# Fitting a nanobody to the loops of a virion structural protein

How does a binder grip a surface that offers few large side chains? This site on a virion structural protein consists mostly of loops. Alanines, threonines and an isoleucine provide small nonpolar patches, while an aspartate, an asparagine and exposed backbone need polar partners if they are to give up their water.

Target sequence: MATNFKNALGTCGTAQAVAYTAPAGRGTVITSATFCNITDNSTPNVSVSVTSGGVTKHVLFKAMVPANGTLTLKPEAQIVLKPGDTLNVQASAAAAIDYVISATEL

Starting nanobody: QVQLVESGGGLVQAGGSLRLSCAASGFDSSRNPMYWYRQAPGKEREWVAAINRYGTYQEYADSVKGRFTISRDNAKNTVYLQMNSLKPEDTAVYYCYVKRGRDYWGQGTQVTVSA

The two are predicted to dock like this:
């Protein structure tokens, strides 16, 4: 089986939305995720969750991101997604937080 | 002094189009996301659309998705809302909004959509 290095880039909306879907037939390890507040003078928050088998649990819940700052998930224990699992994102303000997700599909 | 001035509202028949403008002054709006809200008679003010500082990401309320387009011209310090396929339920006062430490609102522009 060939290891695939993947990324996903986007902007967090105000509704919870899928940022990464683990493909069928492969396990996925999220190796990092960054959330950059591209505003000068606000402190929106970000929430990150995993959905697996219809169950959703948070990795980050309303974590504030400083103006012009970045919040980085550097998992000491890596986030594993089974085939079909999703990593989801949501911000408290639209158009304010960009994300970059790095993953390895096995 | 921070000021937001909306224009372009008016009376239009259902199915018609309008383009709203929001001219910002007293600050460089190109460093902020910008937002449109609206308030219909007897209802609370609701979010309509957002655009990031670069104009590369837009987000819309479900009720207007596919019909409205937010855009910006940072050289003119101006944000726009193109409203197509207008419906009577789009009748409202439309407000431009920015958060810069504090909340700043324009005075609004009336949009009336007749059947």
């Amino acid at each position: 089986m060939a290891t695939n290095f993947k990324n996903a880039l986007g902007t967090c909306g105000t509704a919870q939305a899928v940022a990464y879907t683990a493909p069928a037939g492969r396990g996925t390890v999220i190796t990092s995720a960054t959330f950059c507040n591209i505003t000068d003078n606000s402190t929106p928050n970000v929430s990150v969750s995993v959905t697996s088998g219809g169950v959703t649990k948070h990795v980050l819940f309303k974590a504030m991101v400083p103006a012009n700052g970045t919040l980085t998930l550097k998992p000491e224990a890596q986030i594993v997604l089974k085939p079909g699992d999703t990593l989801n994102v949501q911000a408290s303000a639209a158009a304010a937080i960009d994300y970059v997700i790095s993953a390895t599909e096995l | 002094q921070v000021q937001l001035v909306e224009s372009g509202g008016g009376l239009v028949q259902a199915g018609g189009s309008l383009r709203l403008s929001c001219a910002a002054s007293g600050f460089d709006s190109s460093r902020n996301p910008m937002y449109w809200y609206r308030q219909a008679p007897g209802k609370e003010r609701e979010w309509v659309a957002a655009i990031n500082r670069y104009g590369t990401y837009q987000e819309y309320a479900d009720s207007v998705k596919g019909r409205f387009t937010i855009s910006r011209d940072n050289a003119k310090n101006t944000v726009y809302l193109q409203m197509n396929s207008l419906k009577p339920e789009d009748t409202a006062v439309y407000y431009c909004y920015v958060k810069r430490g504090r909340d700043y609102w324009g005075q609004g522009t009336q949009v009336t959509v007749s059947a």

All structures and outcomes here are computed predictions, and none is an experimental measurement. Numbering runs sequentially along each chain, without an antibody scheme. Target residues are always called so, and all others belong to the nanobody. Each variant is built on and compared with the baseline, the best design so far.

## CDR2 and its neighbouring loops

Problem: What happens when CDR2 receives both N52→D and Y57→W?

Solution: The variant is predicted to bind far worse. In the baseline, both residues rest against target A95, and Y57 also meets target T11. The variant cannot be placed reliably. A charge beside alanine or an oversized ring could be responsible.

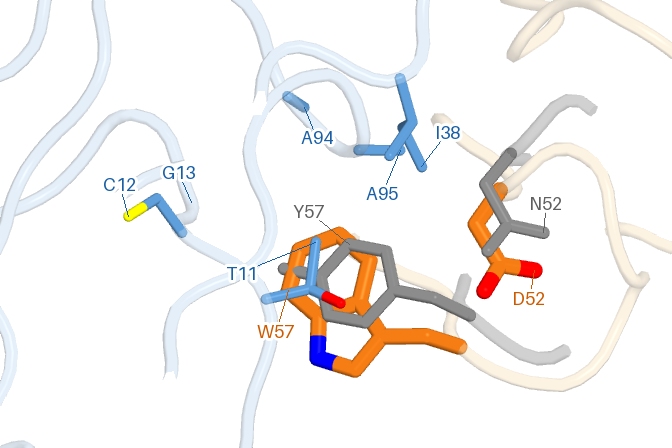
N52→D and Y57→W near target T11 and A95, with old side chains gray, new ones orange and target residues blue. In every panel, a dashed line is a polar contact in that particular model; a bond that most other predictions lack is treated as absent in the text.

Problem: How does Y57→F fare alone?

Solution: Predicted binding is far worse, with no dependable pose. Phenylalanine keeps the ring and drops only the hydroxyl, which suggests that this group matters. The packing of Y57 against target T11 and A95 does not explain why.

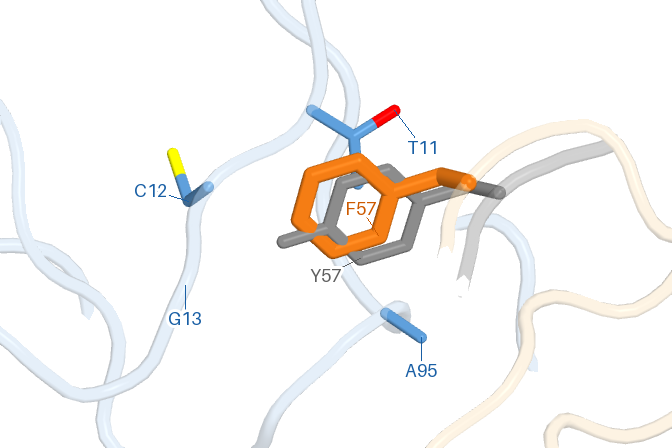
Y57→F beside target T11, C12, G13 and A95.

Problem: What follows from Y54→L in CDR2 with R100→I in CDR3?

Solution: The pair is expected to bind worse. Y54 originally lies against target I38, and R100 grazes target N41. The variant's placement is uncertain, so neither aliphatic replacement can be singled out.

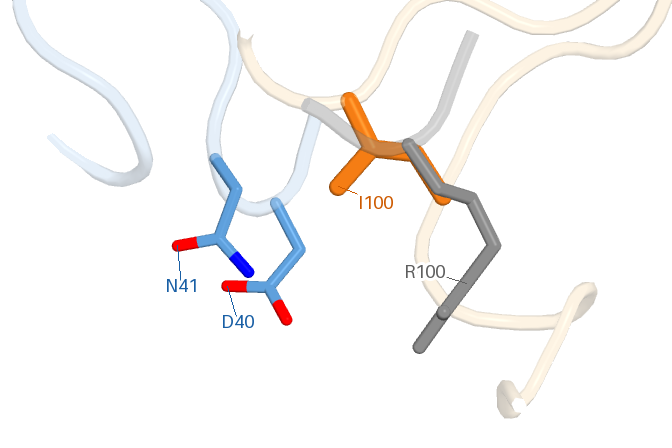
R100→I near target D40 and N41.

Problem: What do R53→L and E59→Y do in CDR2?

Solution: They make modelled binding far worse. R53 forms a salt bridge with target D40 and a hydrogen bond to the backbone of target I38. E59 contacts target G13 and A94 and hydrogen-bonds to the backbone of target T14. No trustworthy pose emerges. Leucine cannot supply arginine's polar bonds, a plausible cause, though Y59 may contribute.

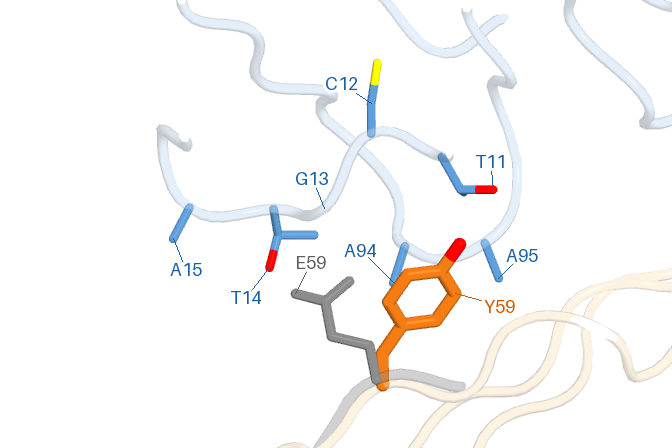
E59→Y, laid onto the baseline pose, near target G13, T14 and A94.

## CDR1 and CDR3

Problem: How does Y35→T in CDR1 combine with G101→H in CDR3?

Solution: This variant is predicted to bind far worse. Both original residues hydrogen-bond to backbone: Y35 to target A94, which it also leans on, and G101, through its own backbone, to target N41. The new contacts are unresolved. Threonine may be too short to reach, and histidine may crowd its loop.

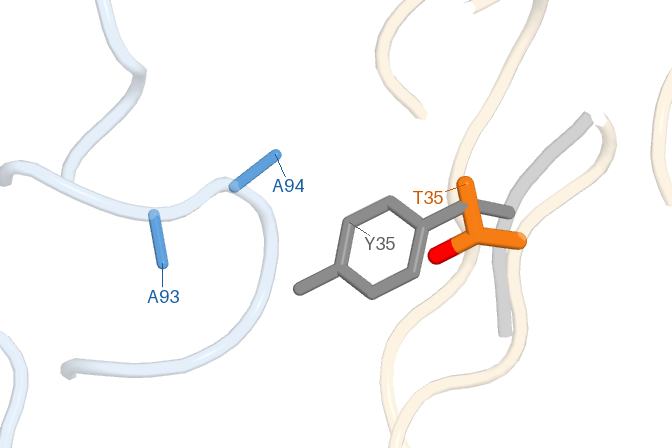
Y35→T beside target A93 and A94.

Problem: What is the effect of N32→H with P33→L in CDR1?

Solution: Computed binding is far worse, and no pose is convincing. In the baseline, N32 hydrogen-bonds to target N41, while P33 nestles against target T39 and A95. Either larger side chain might disturb that fit.

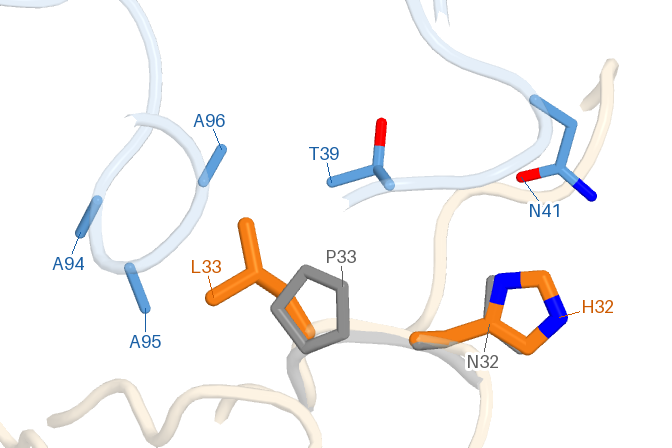
N32→H and P33→L, laid onto the baseline pose, near target T39, N41 and A95.

Problem: What does R100→Y do in CDR3?

Solution: It is predicted to bind better and replaces the starting design as the baseline. Where arginine only brushes target N41, tyrosine lies against both target D40 and N41, probably because its flat ring offers a broader, less flexible surface. Elsewhere, N32 gains packing against target D40, and Y54 loosens from target I38.

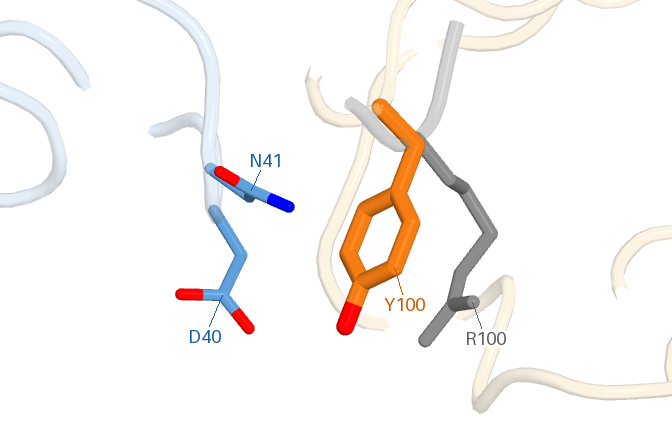
R100→Y beside target D40 and N41.

Problem: How does P33→R fare together with Y57→F?

Solution: The model has it binding far worse. The original residues share target A95, with P33 also touching target T39 and Y57 target T11. No reliable pose remains. Since Y57→F is already costly alone, this says little about arginine.

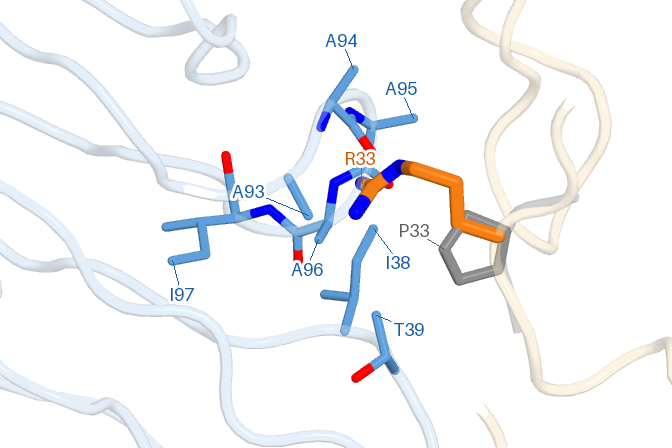
P33→R, laid onto the baseline pose, near target T39, A94 and A95.

Problem: What comes of R31→G with N32→V in CDR1?

Solution: Predicted binding is better, and both mutations join the baseline. G31 gives up arginine's packing against target D40 but keeps the hydrogen bond between their backbones, which needs no side chain. N32, by now packed against target D40 and bonded to its backbone, becomes a valine that only skims target T39 and D40. Meanwhile, R53 regains the salt bridge to target D40 seen in the starting design. Removing a competing arginine may help, but neither mutation is tested alone.

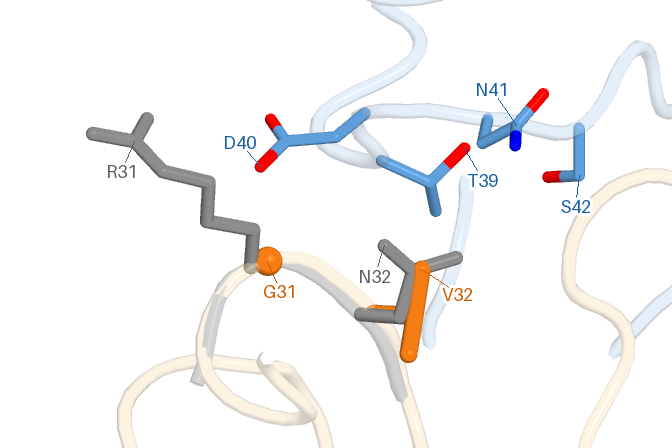
R31→G and N32→V near target T39, D40 and N41.

## Around target I38 and A95

Problem: What happens with Y54→F in CDR2?

Solution: The variant is expected to bind better and becomes the baseline. Y54 has only glancing contact with target I38, whereas F54 settles against it. A ring without a polar hydroxyl plausibly suits this hydrocarbon side chain.

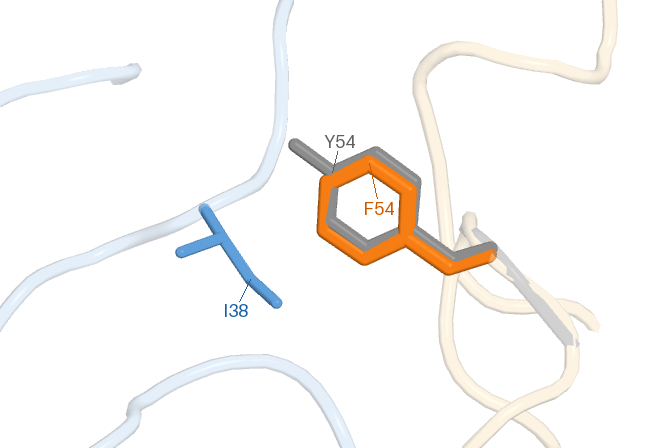
Y54→F beside target I38.

Problem: How does P33→I fare alone?

Solution: It is predicted to bind far worse. Proline's fit against target T39 and A95 gives way to an uncertain pose. Isoleucine is also nonpolar, so proline's compact shape or backbone restraint is probably what counts.

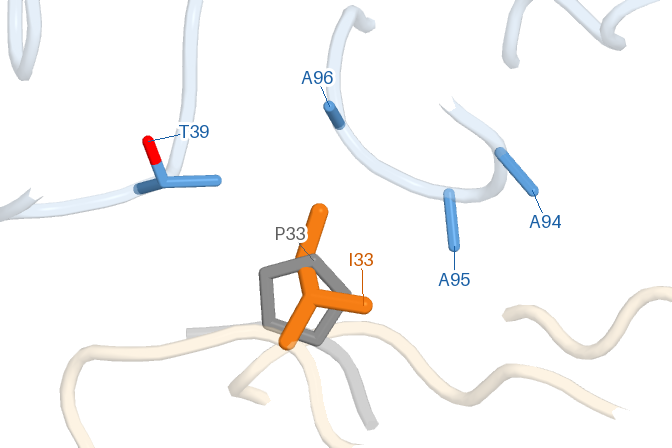
P33→I near target T39, A94 and A95.

Problem: What does I51→L do in CDR2?

Solution: Modelled binding is about the same, and the baseline keeps I51. Both isomers make only marginal contact with target A95, so the branching seems to matter little.

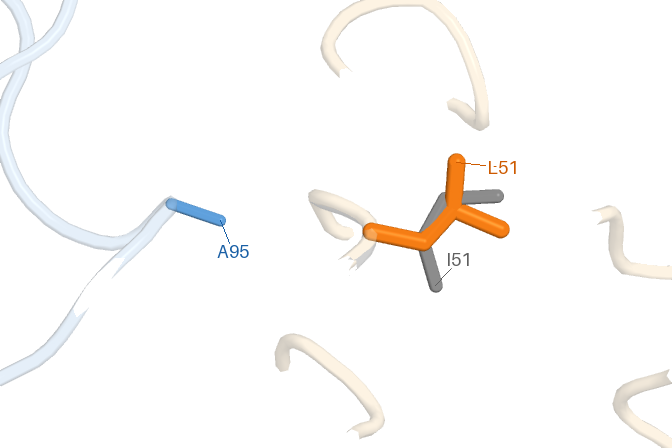
I51→L near target A95.

## CDR3 and the edges of the site

Problem: What results from P33→Y with G101→H?

Solution: Computed binding is far worse, with no credible placement. The mutations put at risk both proline's packing against target T39 and A95 and glycine's backbone bond to target N41. Added bulk at either position could be responsible.

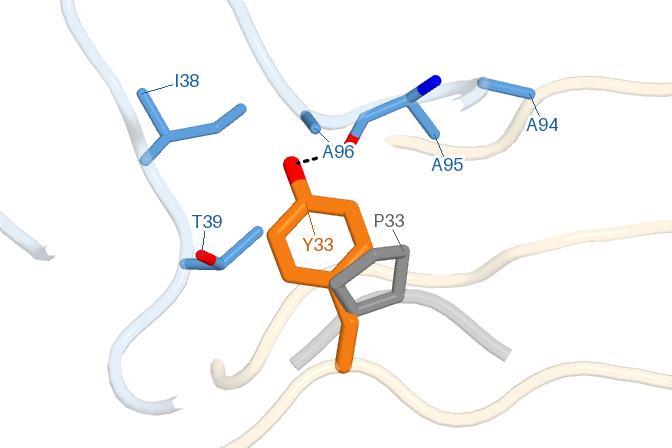
P33→Y near target I38, T39 and A95.

Problem: What about G101→D alone?

Solution: The variant is predicted to bind worse. The backbone hydrogen bond to target N41 disappears, leaving a faint contact. Glycine may permit a close approach or backbone geometry that other residues cannot easily match.

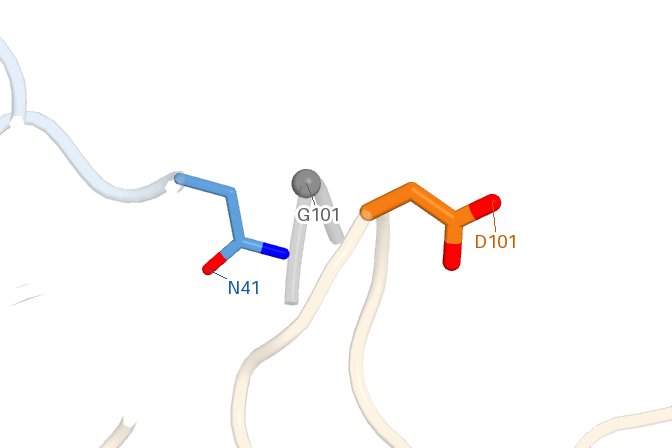
G101→D beside target N41.

Problem: How does E59→M combine with Y100→G?

Solution: The pair is expected to bind far worse. In this baseline, E59 only skirts target C12, G13, T14, A94 and A95, while Y100 presses against target N41. The variant's pose is unresolved. Losing the ring is a plausible cost, but methionine's share is unknown.

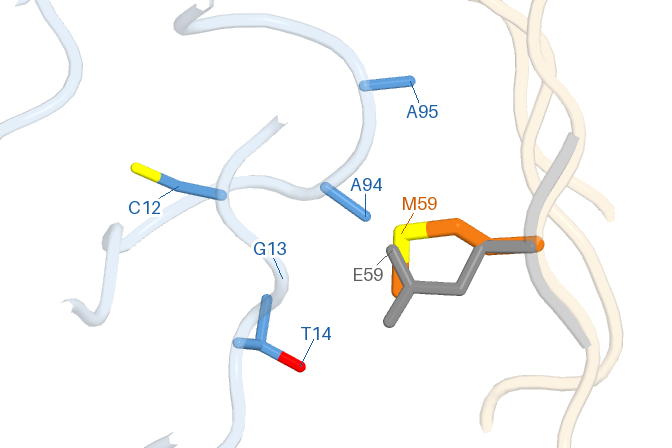
E59→M, laid onto the baseline pose, near target G13, T14 and A94.

## CDR2 against target T11 and D40

Problem: What does Y57→G do?

Solution: Predicted binding is far worse. Packing against target T11 and A95 is lost, and glycine makes no lasting contact. E59 gains a hydrogen bond to the backbone of target A95, apparently too little to compensate.

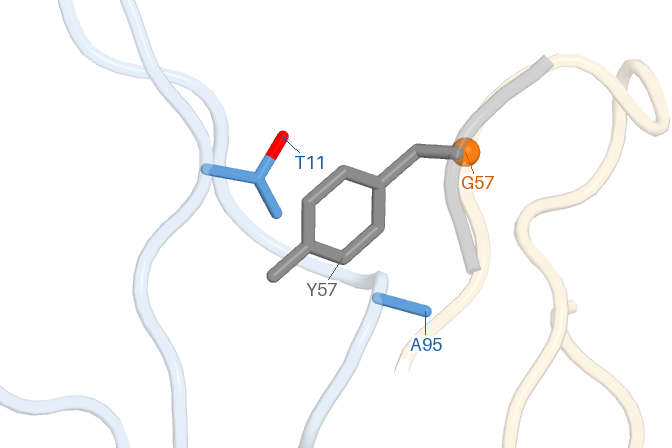
Y57→G beside target T11 and A95.

Problem: What follows from R53→Y?

Solution: The model has it binding far worse and cannot place it with confidence. Arginine bonds to the backbone of target I38 and pairs with target D40. Neutral tyrosine cannot form that salt bridge, which likely contributes to the loss.

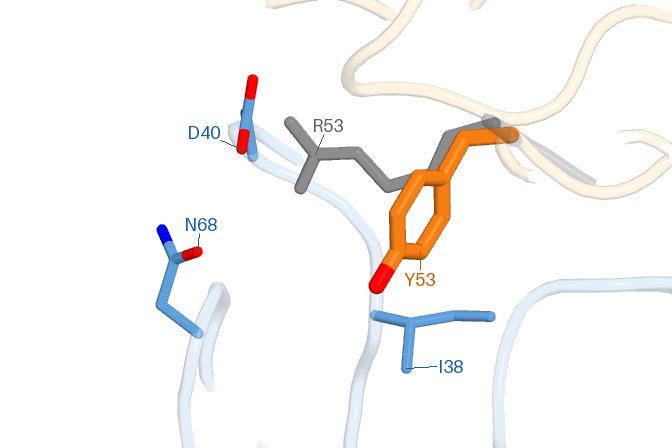
R53→Y near target I38, D40 and N68.

## The whole interface

The best design carries R31→G, N32→V, Y54→F and R100→Y. It is predicted to bind far better than the start, with moderate confidence in the modelled interface.

Final sequence: QVQLVESGGGLVQAGGSLRLSCAASGFDSSGVPMYWYRQAPGKEREWVAAINRFGTYQEYADSVKGRFTISRDNAKNTVYLQMNSLKPEDTAVYYCYVKYGRDYWGQGTQVTVSA

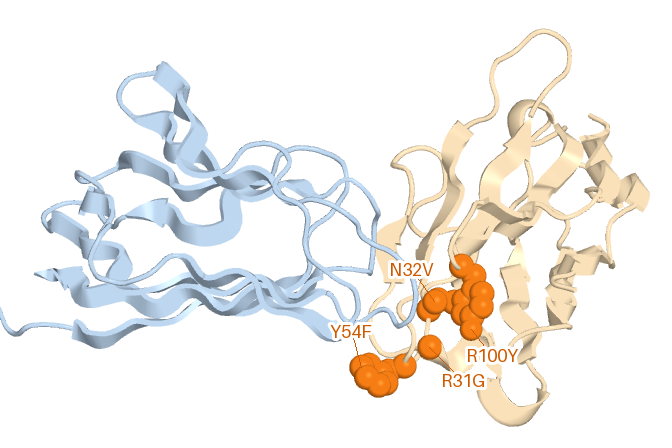
The final complex, with the target pale blue, the nanobody pale orange and side chains that differ from the start as orange spheres.

At the polar stretch of this target, the predictions favor a positive R53 opposite target D40, an aromatic Y100 against target N41, and backbone hydrogen bonds from G31 and G101. G31 is supported only in combination with V32.

On the nonpolar patches, they favor phenylalanine at 54 against target I38, compact proline at 33 against target T39 and A95, and specifically tyrosine at 57 against target T11 and A95. Y35 and N52 complete the contact with target A94 and A95, though neither is varied alone.

The predictions disfavor enlarging P33, replacing G101, removing the charge at 53, and trimming Y57, even by its hydroxyl.